Substitutions in an antibody Fv against a YlbF family regulator

Target, a YlbF family regulator from Bacillota (possibly one domain of it): MLEIQKELDQFILTIKNTQVYKEYQLQKSKVKENPDLKRQLDQFRMRNYELQTKHCPDNLYDEMDCFQREYEQFREIPLVHDFLAAELALCRLVQEVSDGVMRAVAEDFE

Starting Fv, heavy chain (HC) and light chain (LC): VH: QVQLQQPGAELVQPGTSVRLSCKASGYTFTDHFIHWVKQRPGQGLEWIGEIHPDDDEINYNEKFKTKATLTVDKSSSTAYMQLSSLTSEDSAVYYCTRPRPNIIAFAYWGQGTLVTVSA VL: DIQMTQSPASLSASVGETVTITCRASGNTYNLVAWYQQKQGKSPQLLVYNAKKLADGVPSRFSGSESGTQYSLKINSLQPEDFGSYYCQHLFSRPVTFGSGTKLELK

This is the structural model for those sequences.
């Protein structure tokens, strides 16, 4: 970690200069301009996590159906759609970086 | 059912303060902003501000920043708005309101409190 | 700040007529625009959200539309219960602002 910290810091700056990162920051700032939207987005993510972690009520399928309909309505809001698209693109960039590092050194761990 | 209960009227003297209440029921109080709206007799609607009960995040309309103070009491599920230094310009109906889940719009309204500042 | 310029300020119409009320936003609202009805002495009631989606229980004679930064509320075949005041509102950025209102009166 300490040995390559300078190179890592410069690489992080390179990531932050990508159009994918800049687009994510722009969309994030637009969502933050609307506190109600920001709060509802966070609540949606929390409810999705709760349904996935199996604190299971007896009617889990009904809750999943209701959740999916509410989410479809929420995603029709253009700001929500654009934010989620930008977030996905950033997640993909970060995943590609992680995968690239693992491929470069994977054979050395055998 | 979601309900926002407000007292019907308050009669107050100029130069004093008043604290208006908005008791929420039928939902998890800490999940949503409570907004406040002013309507003078025969006039339109003005947004005063909002408060989130979870962490007391507050956004004021600049016009009302020195007039109104928003607070919440989580234990009673009640939002409050204090109006200070009352004048005849503060005579109005004051509503509390909140959005519906997954809809960015004011779906639930209190019945409003008529504040009358005696001359 | 985004301003909502609502017109007309008042409108006289007969039962059975069709009327349209408009609002123009001074900036991009991302279609976060609502329409409210207020009958005299009552709280506002949500009619339309996201510019054109009808709130639950609102009769289908109401419709919302958008074109650029202009938003419209149309009421087909007016009923006696439709007379009152109407307000648009944007809900994108703070402050969230209302149009000045339209009073719909029986001719």
């Amino acid at each position: 970690m300490l040995e390559i910290q300078k190179e890592l810091d410069q690489f992080i700056l390179t990531i932050k200069n990508t159009q994918v990162y800049k687009e994510y920051q722009l969309q994030k700032s637009k969502v933050k301009e609307n506190p109600d939207l920001k709060r509802q987005l966070d609540q949606f993510r929390m409810r999705n996590y709760e349904l996935q972690t199996k604190h299971c009520p007896d009617n889990l399928y009904d809750e999943m159906d209701c959740f999916q309909r509410e989410y479809e309505q929420f995603r029709e809001i253009p700001l929500v759609h654009d934010f989620l698209a930008a977030e996905l693109a950033l997640c993909r960039l970060v995943q590609e970086v992680s995968d690239g590092v693992m491929r470069a050194v994977a054979e050395d761990f055998e | 059912q979601v309900q926002l209960q407000q007292p019907g009227a308050e009669l107050v003297q100029p130069g004093t303060s008043v604290r208006l209440s908005c008791k929420a029921s039928g939902y998890t109080f800490t999940d949503h902003f409570i907004h406040w709206v002013k309507q003078r007799p025969g006039q339109g609607l003005e947004w005063i501000g909002e408060i989130h009960p979870d962490d007391d995040e507050i956004n004021y309309n600049e016009k009302f920043k020195t007039k109104a103070t928003l607070t919440v009491d989580k234990s009673s599920s009640t939002a409050y708005m204090q109006l200070s230094s009352l004048t005849s310009e503060d005579s109005a109906v004051y509503y509390c309101t909140r959005p519906r889940p997954n809809i960015i719009a004011f779906a639930y309204w209190g019945q409003g409190t008529l504040v009358t500042v005696s001359a | 700040d985004i301003q909502m310029t609502q017109s007309p300020a008042s409108l006289s119409a007969s039962v059975g007529e069709t009327v349209t009320i408009t609002c123009r936003a001074s900036g991009n609202t991302y279609n976060l625009v609502a329409w409210y009805q207020q009958k005299q002495g009552k709280s506002p009631q949500l009619l339309v959200y996201n510019a054109k989606k009808l709130a639950d229980g609102v009769p289908s004679r109401f419709s919302g539309s958008e074109s650029g930064t202009q938003y419209s509320l149309k009421i087909n075949s007016l009923q006696p219960e439709d007379f009152g005041s109407y307000y648009c509102q944007h809900l994108f950025s703070r402050p969230v602002t209302f149009g000045s209102g339209t009073k719909l009166e029986l001719k």

The site was mostly helical, spanning target residues Lys30 to Arg47 and Glu70 to Leu79. Below, antibody residues carry HC or LC, unlabelled residues are the target's, and numbering is sequential along each chain. All structures and binding outcomes here were computed, not measured.

Design 1. HC R100N + HC N102R + LC L32F + LC K53Y. HC Arg100 and HC Asn102 had hydrogen-bonded to Gln40 through their backbones, the latter also resting on Phe74. LC Leu32 had grazed Asn34, Ile77 and Leu79, and LC Lys53 had paired with Glu76. With these included, the binder was predicted to fall far below the starting design. No reliable pose emerged. Losing the Glu76 salt bridge may have contributed.

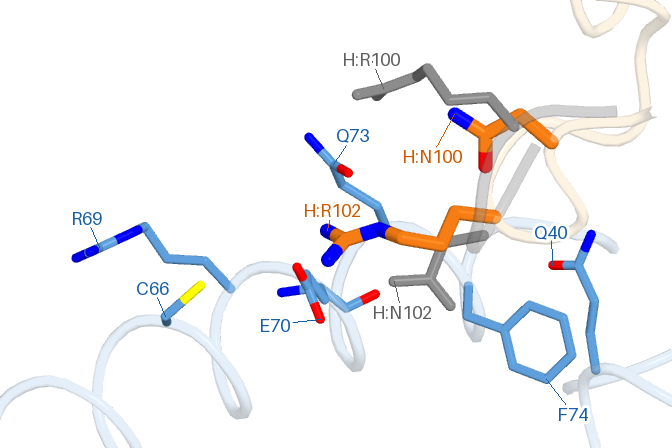
HC N102R and HC R100N overlaid on the earlier pose near Gln40 and Phe74, with old side chains gray, new ones orange and target residues blue. These views use one predicted model apiece and draw its polar contacts as dashes; some don't hold up in repeat predictions, and the text doesn't count them.

Design 2. HC H35R + HC D55Q + LC Y30I + LC F92R. HC His35 had hydrogen-bonded to Asp36, and HC Asp55 had paired with Arg39. LC Tyr30 had lain against Lys30 and Leu79, and LC Phe92 against Glu33 and Leu79. The variant behaved in the model as a severely compromised binder. Its placement was uncertain, and the loss could have come from either chain.

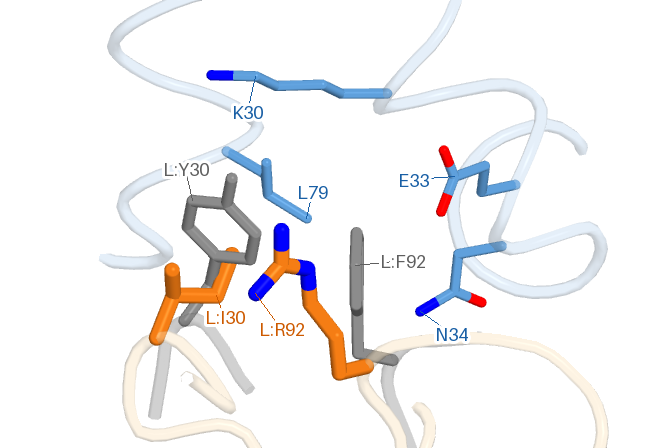
LC F92R and LC Y30I overlaid on the earlier pose near Lys30, Glu33 and Leu79.

Design 3. HC E50L + LC Y30F + LC L91I. HC Glu50 had sat near the like-charged Asp36, LC Tyr30 had covered Lys30 and Leu79, and the LC Leu91 backbone had bonded to Asn34. In predicted binding, this was a large step backward, with no dependable pose. Any relief of charge repulsion was apparently outweighed, though the contacts did not show by what.

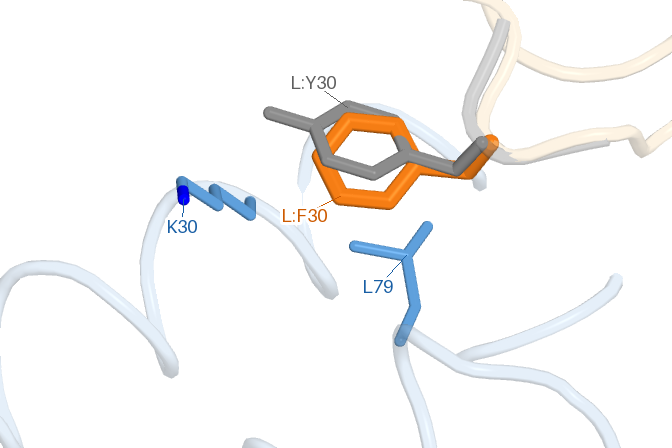
LC Y30F overlaid on the earlier pose beside Lys30 and Leu79.

Design 4. HC D31L + HC F33H + HC H52W + LC Y30I. The HC Asp31 backbone had bonded to Gln43, and HC Phe33 had spanned Pro35, Asp36 and Arg39. HC His52 had leaned on Arg39, and LC Tyr30 on Lys30 and Leu79. The prediction flagged this set as probably much looser than the best design so far. It could not be placed reliably. Changing both rings beside Arg39 may have spoiled the fit.

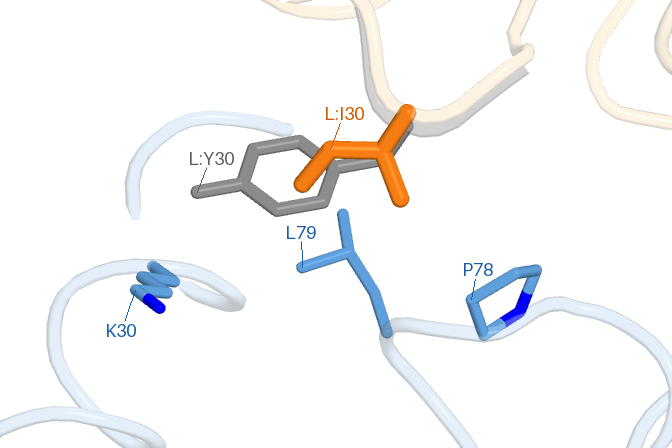
LC Y30I overlaid on the earlier pose near Lys30, Pro78 and Leu79.

Design 5. LC F92L. The phenylalanine had packed against Glu33 and Leu79, with its backbone bonded to Asn34. The computed call was no real difference. Leucine kept the backbone bond but lost the packing, suggesting that the ring itself was dispensable.

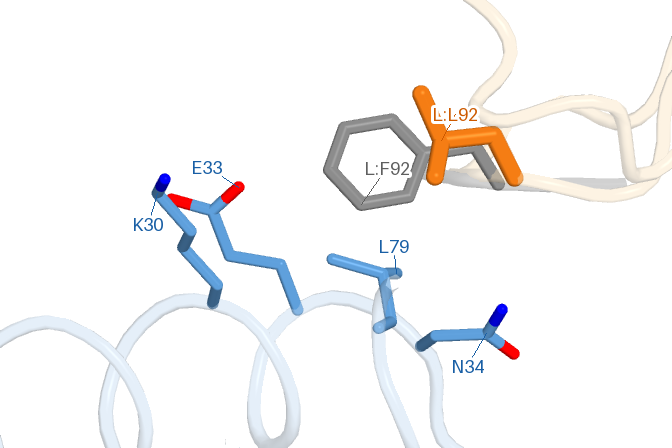
LC F92L with Lys30, Glu33, Asn34 and Leu79.

Design 6. LC Y30R. The tyrosine had rested on Lys30 and Leu79. With arginine there, the binder was expected to track the best design so far closely. It kept both contacts despite bringing a positive charge near Lys30, perhaps because its long aliphatic stem could stand in for the ring.

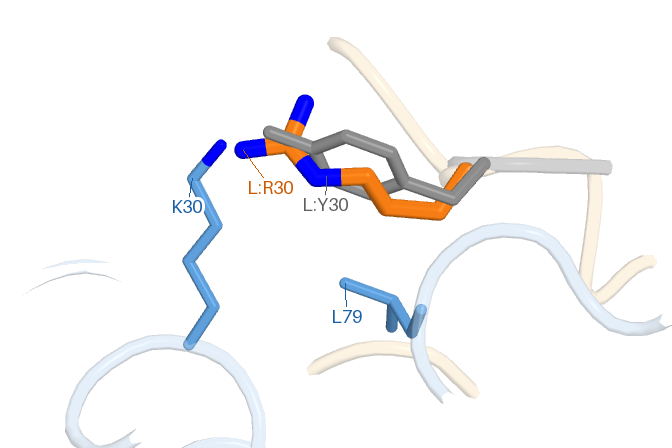
LC Y30R beside Lys30 and Leu79.

Design 7. HC D55T. The aspartate had formed a salt bridge with Arg39. The modelled variant behaved as a far poorer binder and had no trustworthy pose. Neutral threonine cannot form that ion pair, so the charge probably mattered, even with HC Glu57 still available to Arg39.

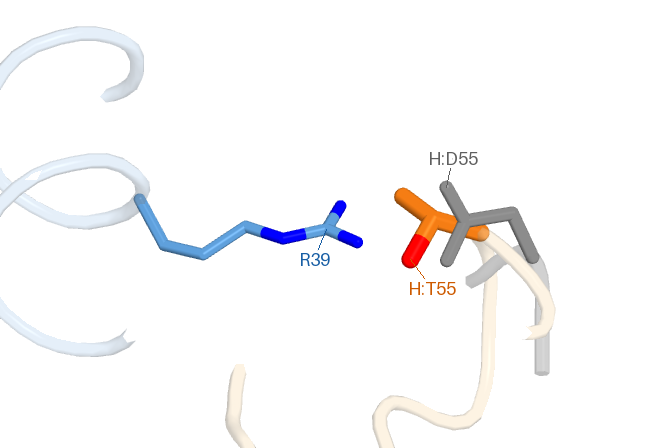
HC D55T overlaid on the earlier pose beside Arg39.

Design 8. HC D31N + HC F33T + LC Y30E. The old residues had provided, respectively, the backbone bond to Gln43, cover for Pro35, Asp36 and Arg39, and packing against Lys30 and Leu79. For predicted binding, this was a step backward, and the pose was unresolved. Threonine may have been too small to replace HC Phe33, but that substitution was not isolated.

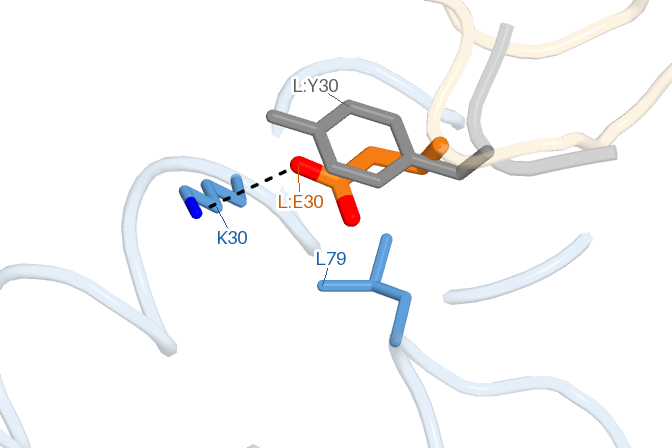
LC Y30E beside Lys30 and Leu79.

Design 9. LC R94E. The arginine had lain against Pro35 and paired with Asp36. This was flagged as probably far looser in the model, which found no convincing pose. The reversal presumably traded a salt bridge for repulsion at Asp36, which already had HC Glu50 nearby.

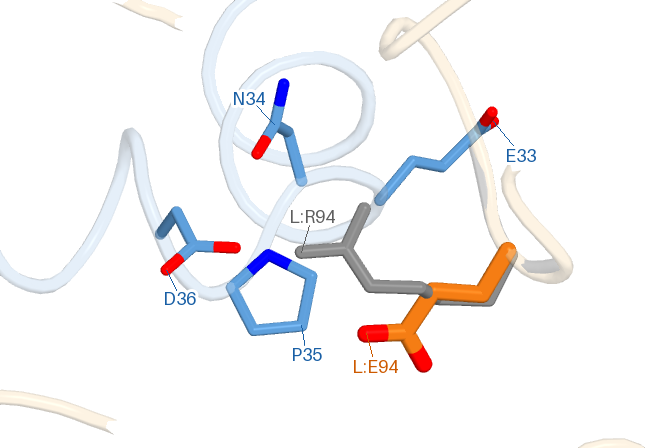
LC R94E overlaid on the earlier pose near Pro35 and Asp36.

Design 10. LC F92G. The phenylalanine had touched Glu33 and Leu79 and bonded to Asn34 through its backbone. The computed call was much worse, with no settled pose. Since leucine had been tolerated, the position seemed to need some bulk, or a backbone less flexible than glycine's.

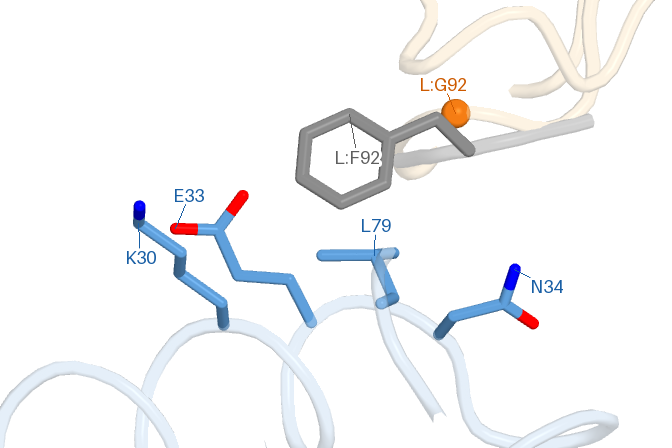
LC F92G overlaid on the earlier pose near Glu33, Asn34 and Leu79.

Design 11. LC Y30H + LC L32I + LC S93D + LC R94N. LC Tyr30 had covered Lys30 and Leu79, and LC Leu32 had brushed Asn34, Ile77 and Leu79. LC Ser93 had skimmed Glu33, and LC Arg94 had engaged Pro35 and Asp36. With these included, the binder was predicted to underperform badly. Its position was undetermined. As in design 9, losing the Asp36 salt bridge was a plausible cause.

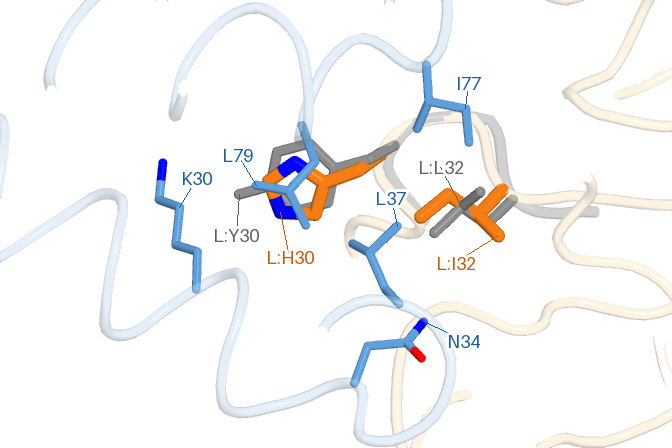
LC Y30H and LC L32I near Lys30, Asn34, Ile77 and Leu79.

Design 12. HC P101N. The proline, in CDR-H3, had only grazed Gln40. The variant behaved as an improved binder in the model and was carried forward as the best design so far. Asparagine made equally little contact, leaving the gain unexplained. Removing proline's constraint may have let the loop settle better.

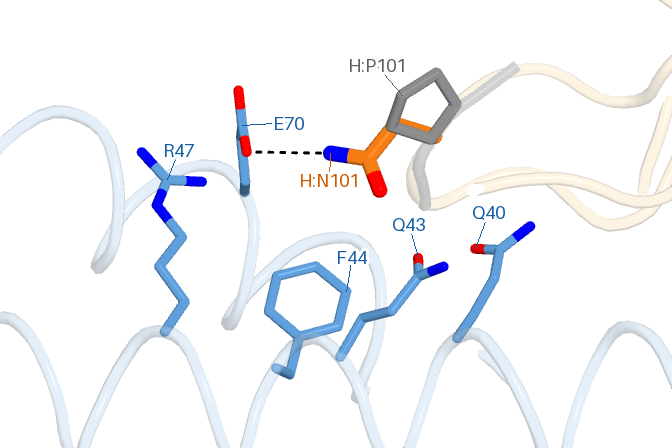
HC P101N near Gln40, Gln43 and Phe44.

Design 13. HC H52F + LC F92Y + LC S93N. HC His52 had leaned on Arg39, LC Phe92 had contacted Glu33, Asn34 and Leu79, and LC Ser93 had brushed Glu33. In predicted binding, this improved on design 12, and all three were kept. HC Phe52 and LC Asn93 made the same contacts as their predecessors. LC Tyr92 retained the old contacts and added hydrogen bonds to Glu33 and the Lys30 backbone. Its hydroxyl was a plausible source of the gain, though untested alone.

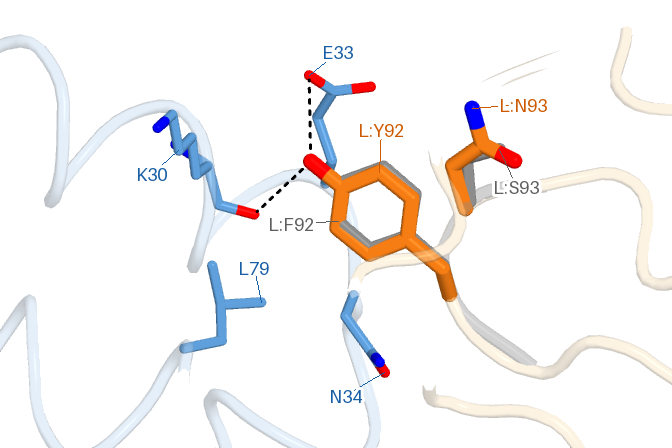
LC F92Y and LC S93N with Lys30, Glu33, Asn34 and Leu79.

Design 14. HC D54E + HC P99V + HC N102G + LC N31G. HC Pro99 had rested on Asp36, while HC Asn102 had bonded to Gln40 and packed against Phe44 and Phe74. HC Asp54 and LC Asn31 had lacked persistent contacts. The model flagged this set as probably tighter than design 13, and all four were carried forward. HC Gly102 kept the Gln40 bond and gained a backbone-to-backbone bond with Phe74, while HC Arg100 gained a hydrogen bond to Gln73. HC Val99 stayed on Asp36, HC Glu54 just reached Arg39, and LC Gly31 remained out of contact. Glycine may have let CDR-H3 approach more closely, but the credit belonged to the set.

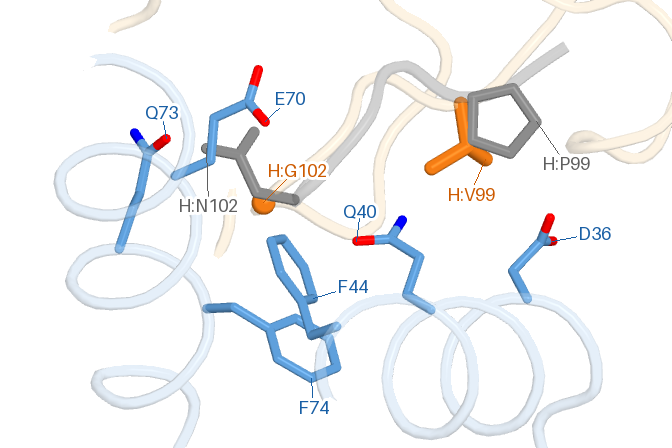
HC N102G and HC P99V with Asp36, Gln40, Gln73 and Phe74.

Design 15. HC F52I + HC I103F + LC L32F. HC Phe52 had lain on Arg39, the HC Ile103 backbone had bonded to Gln40, and LC Leu32 had skimmed Asn34, Leu37, Ile77 and Leu79. The computed call was much worse than design 14. Both HC positions kept their contacts, and LC Phe32 packed against Leu37, Ile77 and Leu79. Arg39 gained a salt bridge with HC Glu54 and a bond to the HC Thr30 backbone, but lost HC Glu57. The CDR-H3 bonds to Gln73 and Phe74 also disappeared, suggesting that the added bulk had shifted the loop.

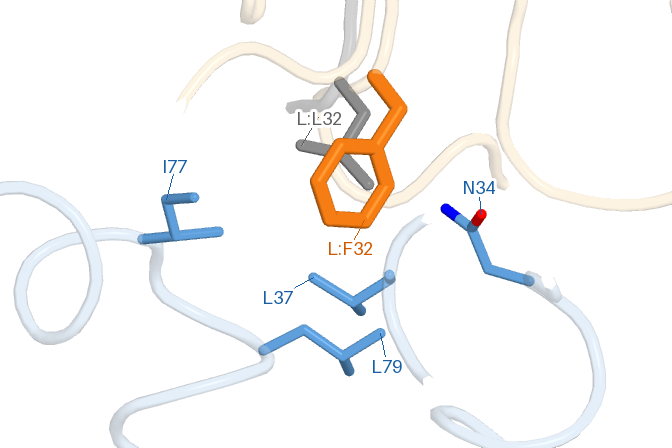
LC L32F with Asn34, Leu37, Ile77 and Leu79.

Design 16. HC G102N + LC Y92G + LC P95L. HC Gly102 had bonded to Gln40 and Phe74, LC Tyr92 had engaged Lys30, Glu33, Asn34 and Leu79, and LC Pro95 had made no lasting contact. With these included, the binder was expected to fall far short of the best design so far. HC Asn102 kept the Gln40 bond but only packed against Glu70 and Phe74. LC Gly92 merely brushed Glu33 and Asn34, and LC Leu95 stayed clear. HC Arg100 lost Gln73, HC Ile103 lost Gln40, and LC Arg94 lost its Asp36 salt bridge. Design 10 made LC Gly92 a likely contributor.

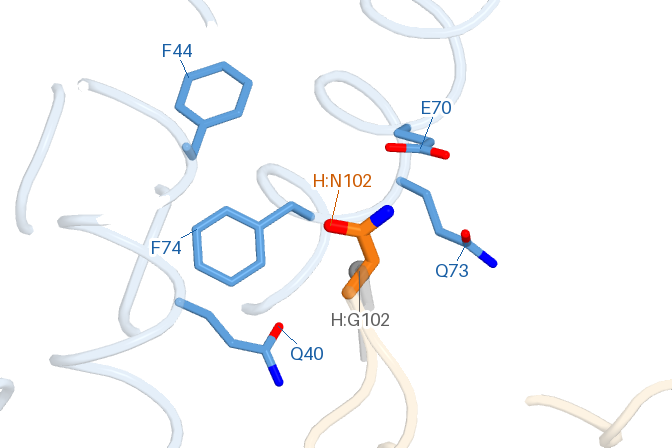
HC G102N near Gln40, Glu70 and Phe74.

Design 17. HC N59Q. The asparagine had made glancing contact with Pro35. The variant behaved in the model as equivalent to the best design so far and was not kept. Glutamine had no persistent contact, consistent with a peripheral position.

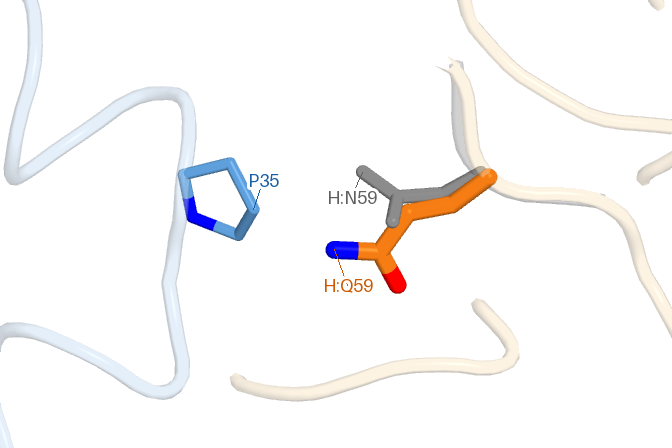
HC N59Q beside Pro35.

Design 18. HC F52Y + HC V99P + HC I103G. HC Phe52 had rested on Arg39 and HC Val99 on Asp36, while the HC Ile103 backbone had bonded to Gln40. In predicted binding, this was a step backward from design 14. HC Tyr52 stayed on Arg39 and added a bond to Gln43, HC Gly103 kept its Gln40 bond, and HC Pro99 only grazed Asp36 and Gln40. Gln73 lost its bonds to HC Arg100 and LC Tyr49, and HC Gly102 lost Phe74. A reshaped CDR-H3 may have cost more than the new bond returned.

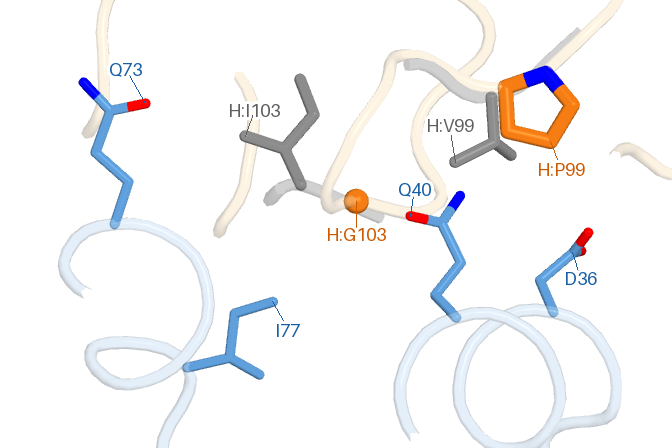
HC I103G and HC V99P near Asp36, Gln40 and Gln73.

Design 14 was the best overall, carrying HC H52F + HC D54E + HC P99V + HC P101N + HC N102G + LC N31G + LC F92Y + LC S93N. It was predicted to bind far better than the starting design, with moderate confidence in the interface.

Final sequences: VH: QVQLQQPGAELVQPGTSVRLSCKASGYTFTDHFIHWVKQRPGQGLEWIGEIFPEDDEINYNEKFKTKATLTVDKSSSTAYMQLSSLTSEDSAVYYCTRVRNGIIAFAYWGQGTLVTVSA VL: DIQMTQSPASLSASVGETVTITCRASGNTYGLVAWYQQKQGKSPQLLVYNAKKLADGVPSRFSGSESGTQYSLKINSLQPEDFGSYYCQHLYNRPVTFGSGTKLELK

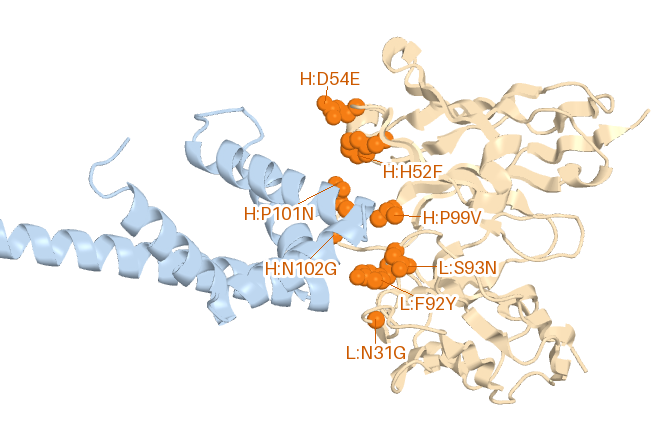
The final complex, with the target pale blue, the binder pale orange and side chains differing from the start as orange spheres.

For this target, the predictions favored complementary charges, most clearly HC Asp55 at Arg39 and LC Arg94 at Asp36. The best design also paired HC Glu57 with Arg39 and LC Lys53 with Glu76, bonded HC His35 to Asp36, and laid the rings of HC Phe33 and HC Phe52 against Arg39, though none of these was tested alone.

They also favored a CDR-H3 able to offer its backbone to Gln40 and Phe74 while HC Arg100 reached Gln73. Asparagine was preferred to proline at HC 101, and the best loop had valine at HC 99, glycine at HC 102 and isoleucine at HC 103. Near Lys30, Glu33 and Leu79, LC 92 called for a substantial side chain, with tyrosine adding hydrogen bonds, while LC 30 accepted tyrosine or arginine.

The predictions argued against removing the charge at HC 55, reversing it at LC 94, placing glycine at LC 92, or gaining local contacts at the expense of the CDR-H3 bonds to Gln73 and Phe74.